Scientist: The target is a pentapeptide repeat-containing protein from Corynebacterium mastitidis, and the design is an 80-residue minibinder.

Target sequence: MPLNFCGKNVSILESYSGEDFSHQNLDMLSAYGLTIENVSFKGSSLRHAGFTLSTLINVDFTDADLRDAWLDDTELDGCIFTNADLRGAKLEMSNITPEQLRSARTDETTRLHC

Starting binder: DKAEIRREMERLIGIAKDTTEDLLEALRDNERATHAIRDSYQWFQAAVAQIKSEDDVGLFMRAYNRLMRVLVKVAKRYLQ

Folding the sequences together gives this model.
Amino acid sequence: MPLNFCGKNVSILESYSGEDFSHQNLDMLSAYGLTIENVSFKGSSLRHAGFTLSTLINVDFTDADLRDAWLDDTELDGCIFTNADLRGAKLEMSNITPEQLRSARTDETTRLHC
Amino acid sequence: DKAEIRREMERLIGIAKDTTEDLLEALRDNERATHAIRDSYQWFQAAVAQIKSEDDVGLFMRAYNRLMRVLVKVAKRYLQ
């Protein structure tokens, strides 16, 4: 479980596998440079969360609120973004696919290019 | 020796601060880098503030190593 320190959701672990963090308020989660695989964030709030430089494999963001999240320089293999809100999300230098993007809510504020 | 452990923790706190400041200056024009560095350092400071005893040195080292790992990754990615 991420820990909340002084109003920030933080991870002490270097990796997560198989965890269920669905339907949680994880706004401002600090998860930089982690390996996260087979994890669910389904229906969770992840506004302003930081995933920069993380490797995310088979992570379920279905219905997640990722507005203004930092997903730059990430690997997103097998991640599900169905109905996720990516407005304002930073995805530069990520490997997000057109299929993943089509399933999510985006607009002109979604940052997709280096 | 608790006094020696406390002295070592204080030394590492100083290294964390100095390394963070140096890297922030070197990367001051990189929004992605500086955001990751500042957020991770703030978390480190909060974690250290909750460590009340030299008996918690294991927790301190985990927090320190996490910060330094982020700083190294940021440096490798964004310096040059």
């Amino acid at each position: 479980m991420p820990l909340n320190f002084c109003g920030k959701n933080v991870s002490i672990l270097e990796s997560y596998s198989g965890e269920d963090f669905s339907h949680q308020n994880l706004d401002m989660l600090s998860a930089y440079g982690l390996t996260i695989e087979n994890v669910s964030f389904k229906g969770s709030s992840l506004r302003h969360a930081g995933f920069t430089l993380s490797t995310l494999i088979n992570v379920d963001f279905t219905d997640a609120d990722l507005r203004d999240a930092w997903l730059d320089d990430t690997e997103l293999d097998g991640c599900i973004f169905t109905n996720a809100d990516l407005r304002g999300a930073k995805l530069e230098m990520s490997n997000i696919t057109p299929e993943q993007l089509r399933s999510a809510r985006t607009d002109e504020t979604t940052r997709l290019h280096c | 020796d608790k006094a020696e452990i406390r002295r070592e923790m204080e030394r590492l706190i100083g290294i964390a601060k100095d390394t963070t400041e140096d890297l922030l200056e070197a990367l001051r024009d990189n929004e992605r880098a500086t955001h990751a560095i500042r957020d991770s350092y703030q978390w480190f400071q909060a974690a250290v503030a909750q460590i009340k005893s030299e008996d918690d040195v294991g927790l301190f080292m985990r927090a320190y190593n996490r910060l330094m790992r982020v700083l190294v990754k940021v440096a490798k990615r964004y310096l040059q």

Where do they meet?

Colleague: Mostly along target loops, which present hydrophobic F5, I12 and L53, aromatic Y32 and W70, and acidic E14, D72 and D73 to the binder's second and third helices. All structures and outcomes here are computed predictions, assessed at the interface, and none is measured. Each step makes substitutions in the best binder so far, called the reference.

Scientist: Rank R32K+H35F+S40Y against the reference: which binds more strongly?

Colleague: The reference is predicted to. In its second helix, R32 forms a salt bridge with target D73, H35 hydrogen-bonds to target Y32 and W70, and S40 grazes that same tyrosine. The variant has no reliable placement. Phenylalanine cannot make histidine's hydrogen bonds, which may matter, but any of the three substitutions could be responsible.

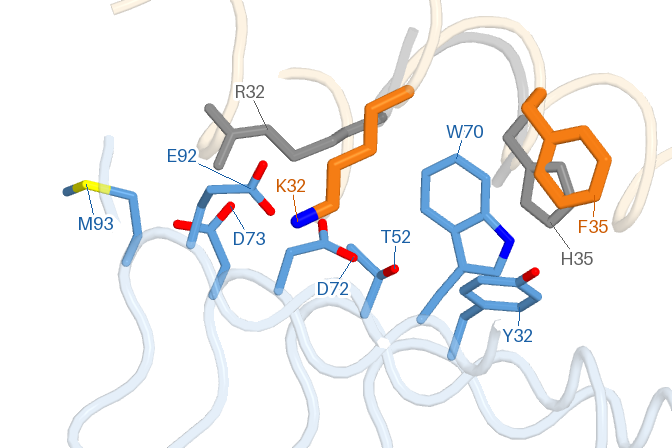
R32K and H35F overlaid on the reference pose, with old side chains gray, new ones orange, and target residues, including Y32, W70 and D73, blue. In every panel, a dashed line is a polar contact in that particular model; only those that persist from model to model count as bonds in the text.

Scientist: Verdict on R32L+R77K?

Colleague: Detrimental, by prediction. Both arginines, in helices two and three, pair with target D73, and the variant's pose is uncertain. Leucine removes a positive charge beside an acidic patch and lysine shortens the reach, either of which could contribute.

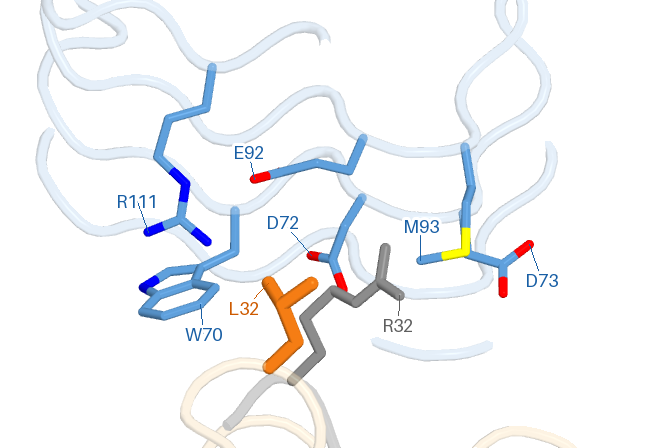
R32L near target W70, D72 and D73.

Scientist: R69K: keep or toss, binding-wise?

Colleague: Either; predicted binding is about the same, so the reference stays. R69 in helix three rests against target E14, whereas lysine only brushes target G33. Binder D39 also loses its hydrogen bond to target S30, suggesting that neither original contact is essential.

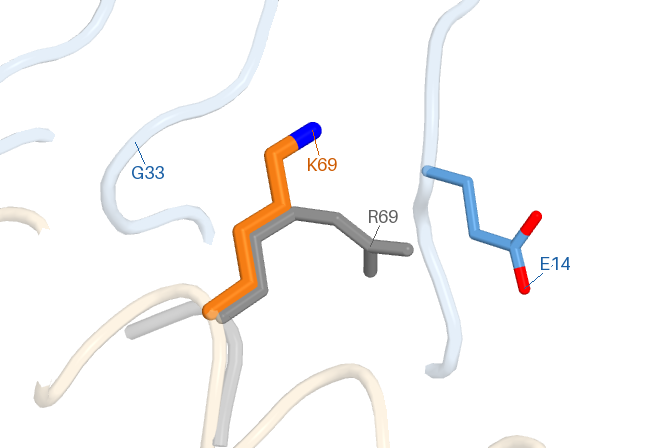
R69K beside target E14 and G33.

Scientist: Does D39K+R77I outperform the reference at binding?

Colleague: No, it is predicted to underperform. D39 in helix two lies against target Y32 while bonding to S30, and binder R77 touches target L53 while pairing with D73. The variant reverses one charge and removes the other. It cannot be placed with confidence, and the two effects cannot be separated.

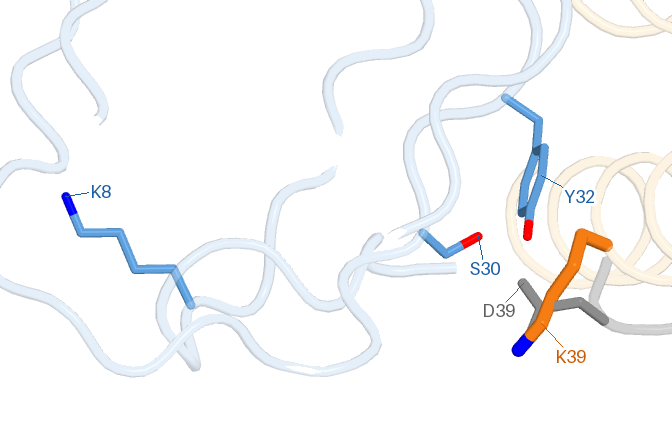
D39K near target K8, S30 and Y32.

Scientist: I'm thinking about H35L+D39T. Worth it?

Colleague: Probably not; binding is predicted to fall. Both original residues engage target Y32 from helix two, and H35 also leans on target W70. Leucine lacks histidine's ring and hydrogen-bonding atoms, a plausible cost, though threonine may contribute and no dependable pose emerges.

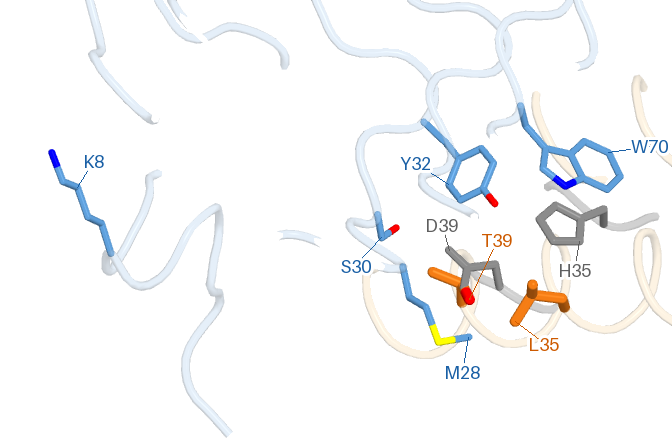
H35L and D39T with target S30, Y32 and W70.

Scientist: Which binds more strongly, A36L+D39N or the reference?

Colleague: The reference, in the predictions. Binder A36 and D39 both sit against target Y32. Leucine may crowd a space that suits alanine's methyl group, but asparagine removes a charge at the same time, and the variant's placement is too uncertain to tell.

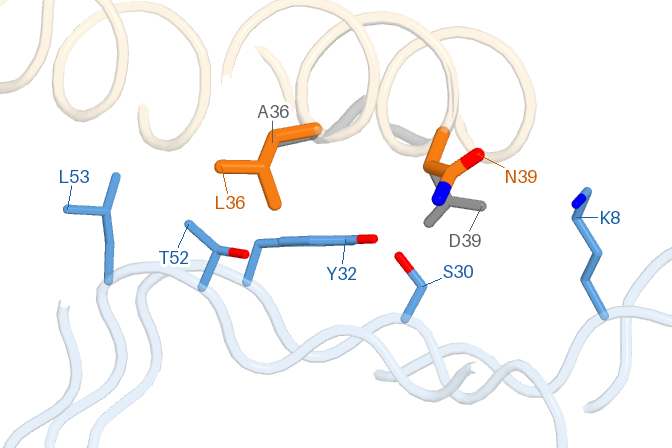
A36L and D39N overlaid on the reference pose, near target S30, Y32 and T52.

Scientist: Verdict on L59Y?

Colleague: Neutral, as computed. L59 in helix three skims target I12, while the larger tyrosine reaches target L3. That new contact brings no evident advantage, so leucine stays.

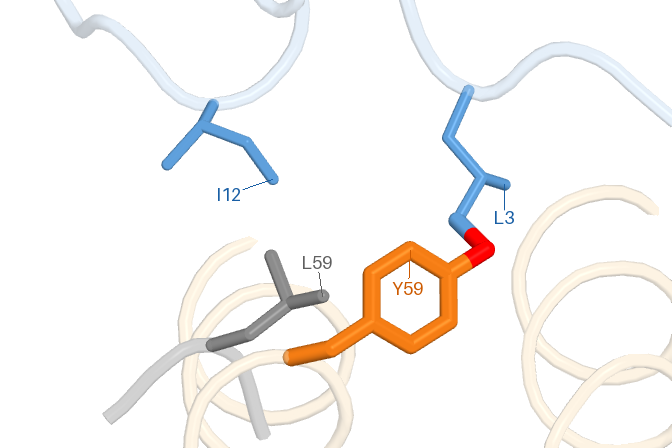
L59Y with target L3 and I12.

Scientist: Q50K: keep or toss?

Colleague: Either; binding is predicted to be unaffected, although the variant's pose is doubtful. Q50 in helix two makes only glancing contact with target F5, so there may be little to lose. The reference stands.

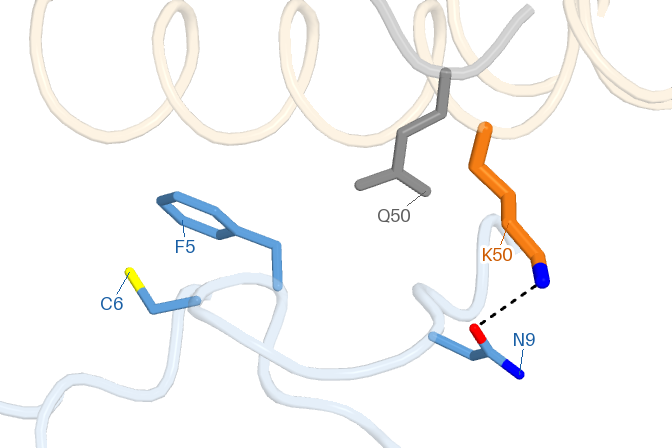
Q50K near target F5, C6 and N9.

Scientist: Does T20V+D39S+Q50K outperform the reference?

Colleague: No, they are predicted to perform alike, and none of these carries forward. Binder position 20, in helix one, has no lasting target contact either way. S39 stays against target Y32 and hydrogen-bonds to it instead of S30. Binder K50 grazes target K8, and binder W43 loses target F5. Aspartate thus seems replaceable at 39.

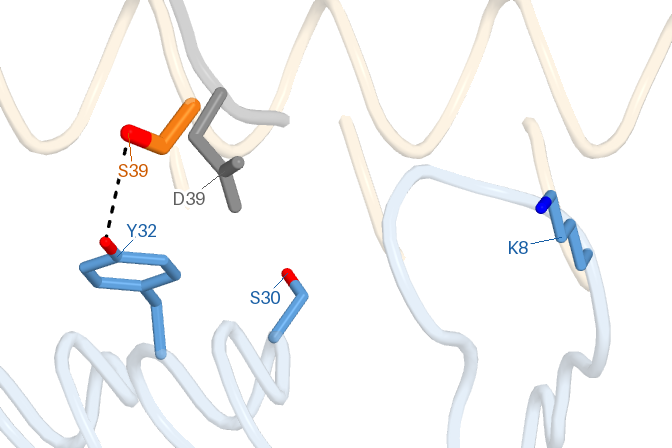
D39S beside target K8, S30 and Y32.

Scientist: Is E31L worth making?

Colleague: Probably not; weaker binding is expected. E31 in helix two rests on target W70 and forms a salt bridge with target R111. Leucine leaves the pose unresolved. It could offer the tryptophan a greasy surface but cannot pair with arginine, so the lost charge is a likely cause.

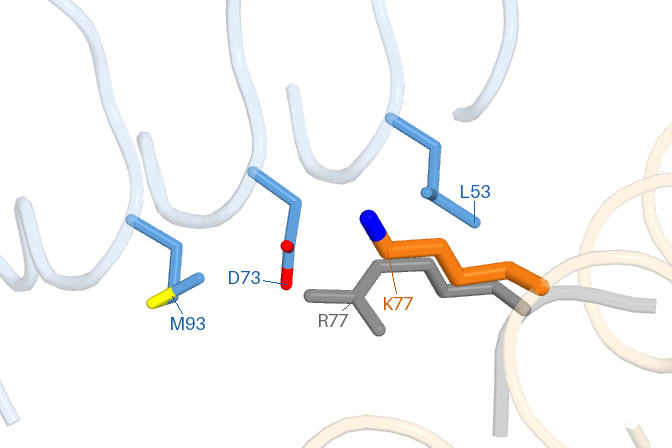
E31L with target W70 and R111.

Scientist: Rank D39Q+Q42A+D56E against the reference.

Colleague: The variant appears stronger in the predictions and becomes the reference. Q39 stays against target Y32 without the bond to S30, and binder W43 loses target F5. Binder positions 42, in helix two, and 56, in a loop, make no consistent target contact before or after. The contacts don't explain the gain.

Scientist: Before we go on from there, two single substitutions on the starting binder need setting side by side. How does R77K, the step just ahead of E31L, compare with it?

Colleague: R77K is predicted to be neutral, whereas E31L is detrimental. Lysine keeps the charge with which R77 pairs to target D73, though its uncertain pose leaves that bridge unconfirmed. This points to R32L as the likelier liability in R32L+R77K. Neither single substitution carries forward.

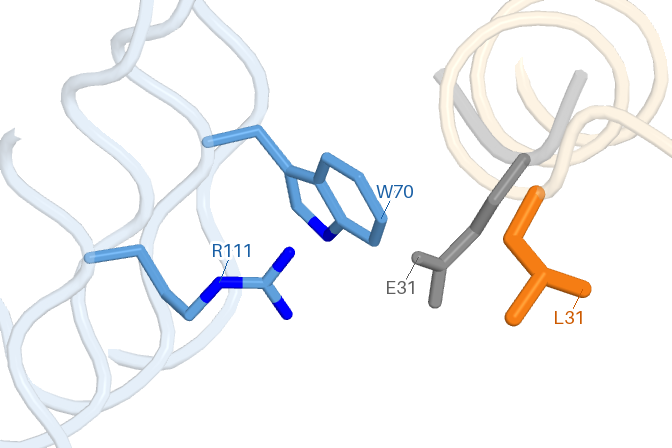
E31L with target W70 and R111.

Scientist: And within D39Q+Q42A+D56E, can the effects be separated?

Colleague: No variant isolates them, so all three carry forward together.

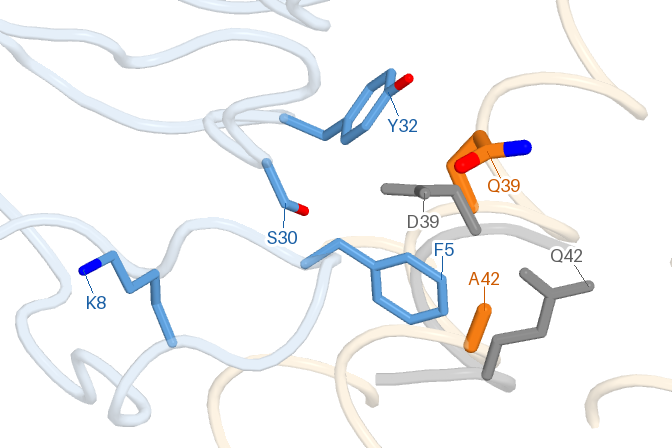
D39Q and Q42A near target F5, S30 and Y32.

Scientist: Q50E: keep or toss?

Colleague: Either; no change in binding is expected. Q50 has no persistent contact in this reference. Glutamate reaches target P2 without evident benefit, so glutamine stays.

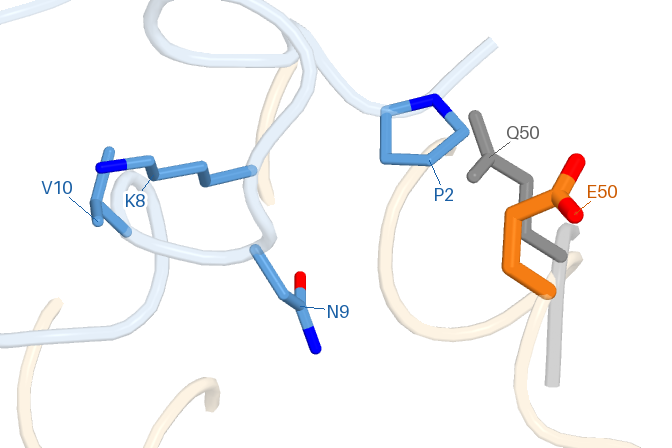
Q50E near target P2, K8 and N9.

Scientist: Does R77Q outperform the reference?

Colleague: No, it underperforms in the predictions. R77 lies along target L53 and pairs with D73, while the glutamine variant has no trustworthy pose. Since lysine is tolerated in the starting binder, positive charge seems to be what matters.

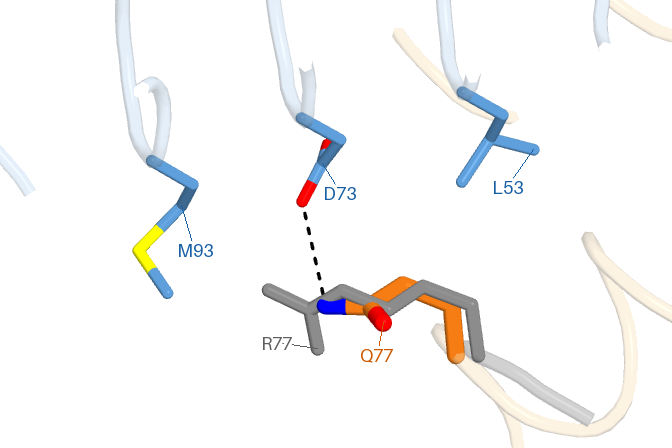
R77Q with target L53, D73 and M93.

Scientist: I'm thinking about V70F. Worth it?

Colleague: Probably, yes. A large gain is predicted, and this becomes the reference. Valine in helix three touches target Y32, while phenylalanine spreads across Y32, G33 and L53, plausibly filling space that valine leaves empty. Binder R32 also gains contact with target W70 and E92, though it nears the like-charged R111.

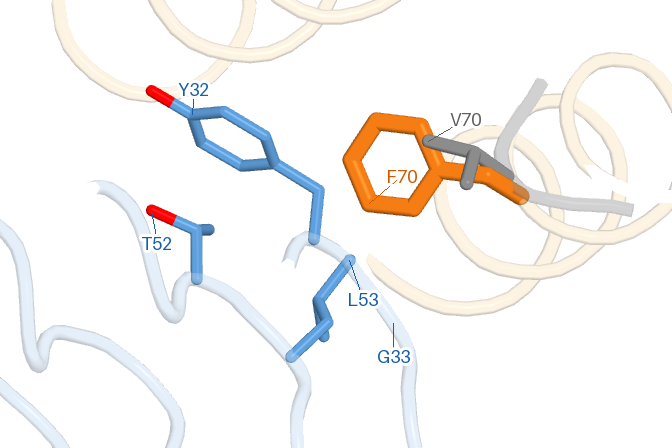
V70F among target Y32, G33, T52 and L53.

Scientist: Which binds more strongly, R62A+R69K or the reference?

Colleague: The variant is predicted to, and both helix-three substitutions carry forward. R62 only brushes target I12 and L13, whereas alanine settles against I12. K69 preserves the salt bridge to target E14, and binder A46 loses target F5. R69K's earlier neutrality hints that alanine helps, but that comparison involves a different reference.

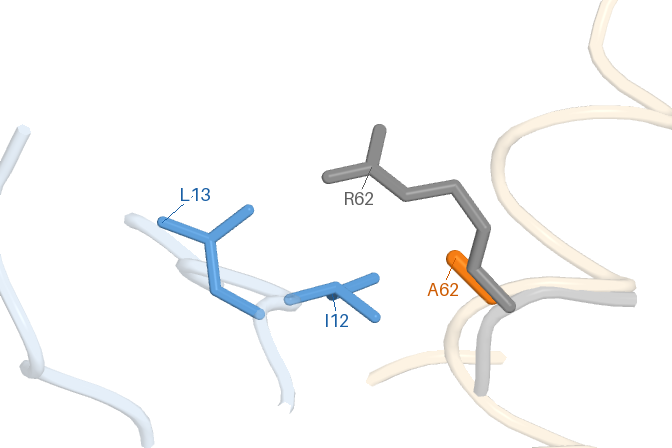
R62A beside target I12 and L13.

Scientist: Verdict on R32S+W43Y+A62E?

Colleague: Strongly detrimental, by prediction. Serine trades arginine's salt bridges with target D72 and D73 for a hydrogen bond to D72. Tyrosine, in helix two, keeps target S30 but loses tryptophan's contacts with F5 and I12, and glutamate scarcely reaches target I12. The pose shifts, and binder R66 loses its bond to the target's L13 backbone. Any of these losses may contribute.

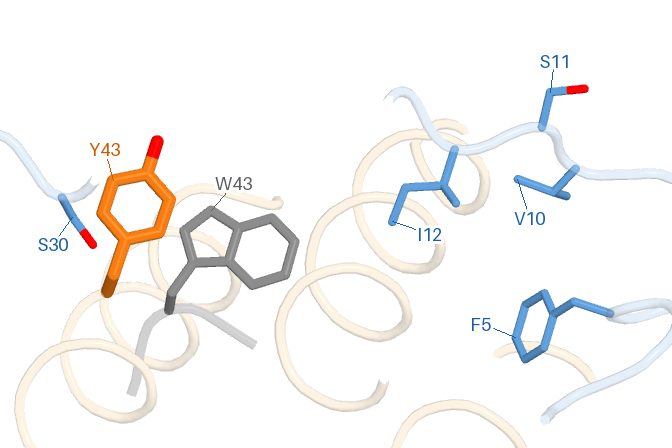
W43Y near target F5, I12 and S30.

Scientist: R66A: keep or toss?

Colleague: Toss; predicted binding worsens. From helix three, R66 hydrogen-bonds to the target backbone at L13 and S30 and lies against L34. Alanine merely grazes target I12, so the loss probably reflects arginine's reach and hydrogen-bond donors.

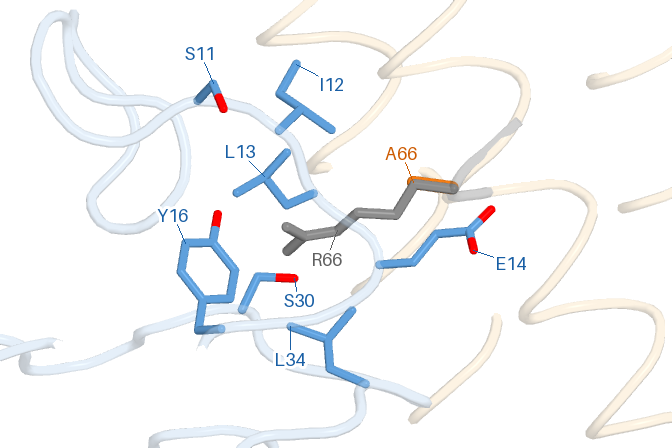
R66A with target I12, L13, S30 and L34.

Scientist: Which design comes out best overall?

Colleague: The one carrying D39Q+Q42A+D56E+R62A+R69K+V70F. It is predicted to bind far better than the start, with a confidently modelled interface.

Final binder: DKAEIRREMERLIGIAKDTTEDLLEALRDNERATHAIRQSYAWFQAAVAQIKSEDEVGLFMAAYNRLMKFLVKVAKRYLQ

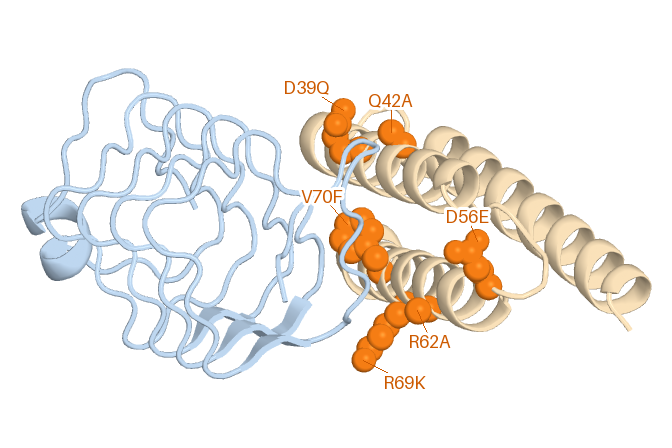
The final complex, with the target pale blue, the binder pale orange and side chains that differ from the start as orange spheres.

Scientist: So what does this target want from a binder?

Colleague: The predictions favor an aromatic ring at binder position 70 against target Y32 and L53, a positive charge at 77 facing target D73, and arginine at 66 to reach the target backbone. Glutamate at 31 beats leucine in the starting binder, though it is not among the final contacts.

With less certainty, because the evidence comes from combined substitutions, they favor binder R32 at the acidic patch, H35 against target W70, W43 over target F5 and I12, and small side chains at 36 and 62. Binder positions 50 and 59 tolerate the changes tried, 69 takes arginine or lysine, and 39 accepts glutamine or serine. They argue against removing the positive charges facing target D73 or giving up the backbone hydrogen bonds.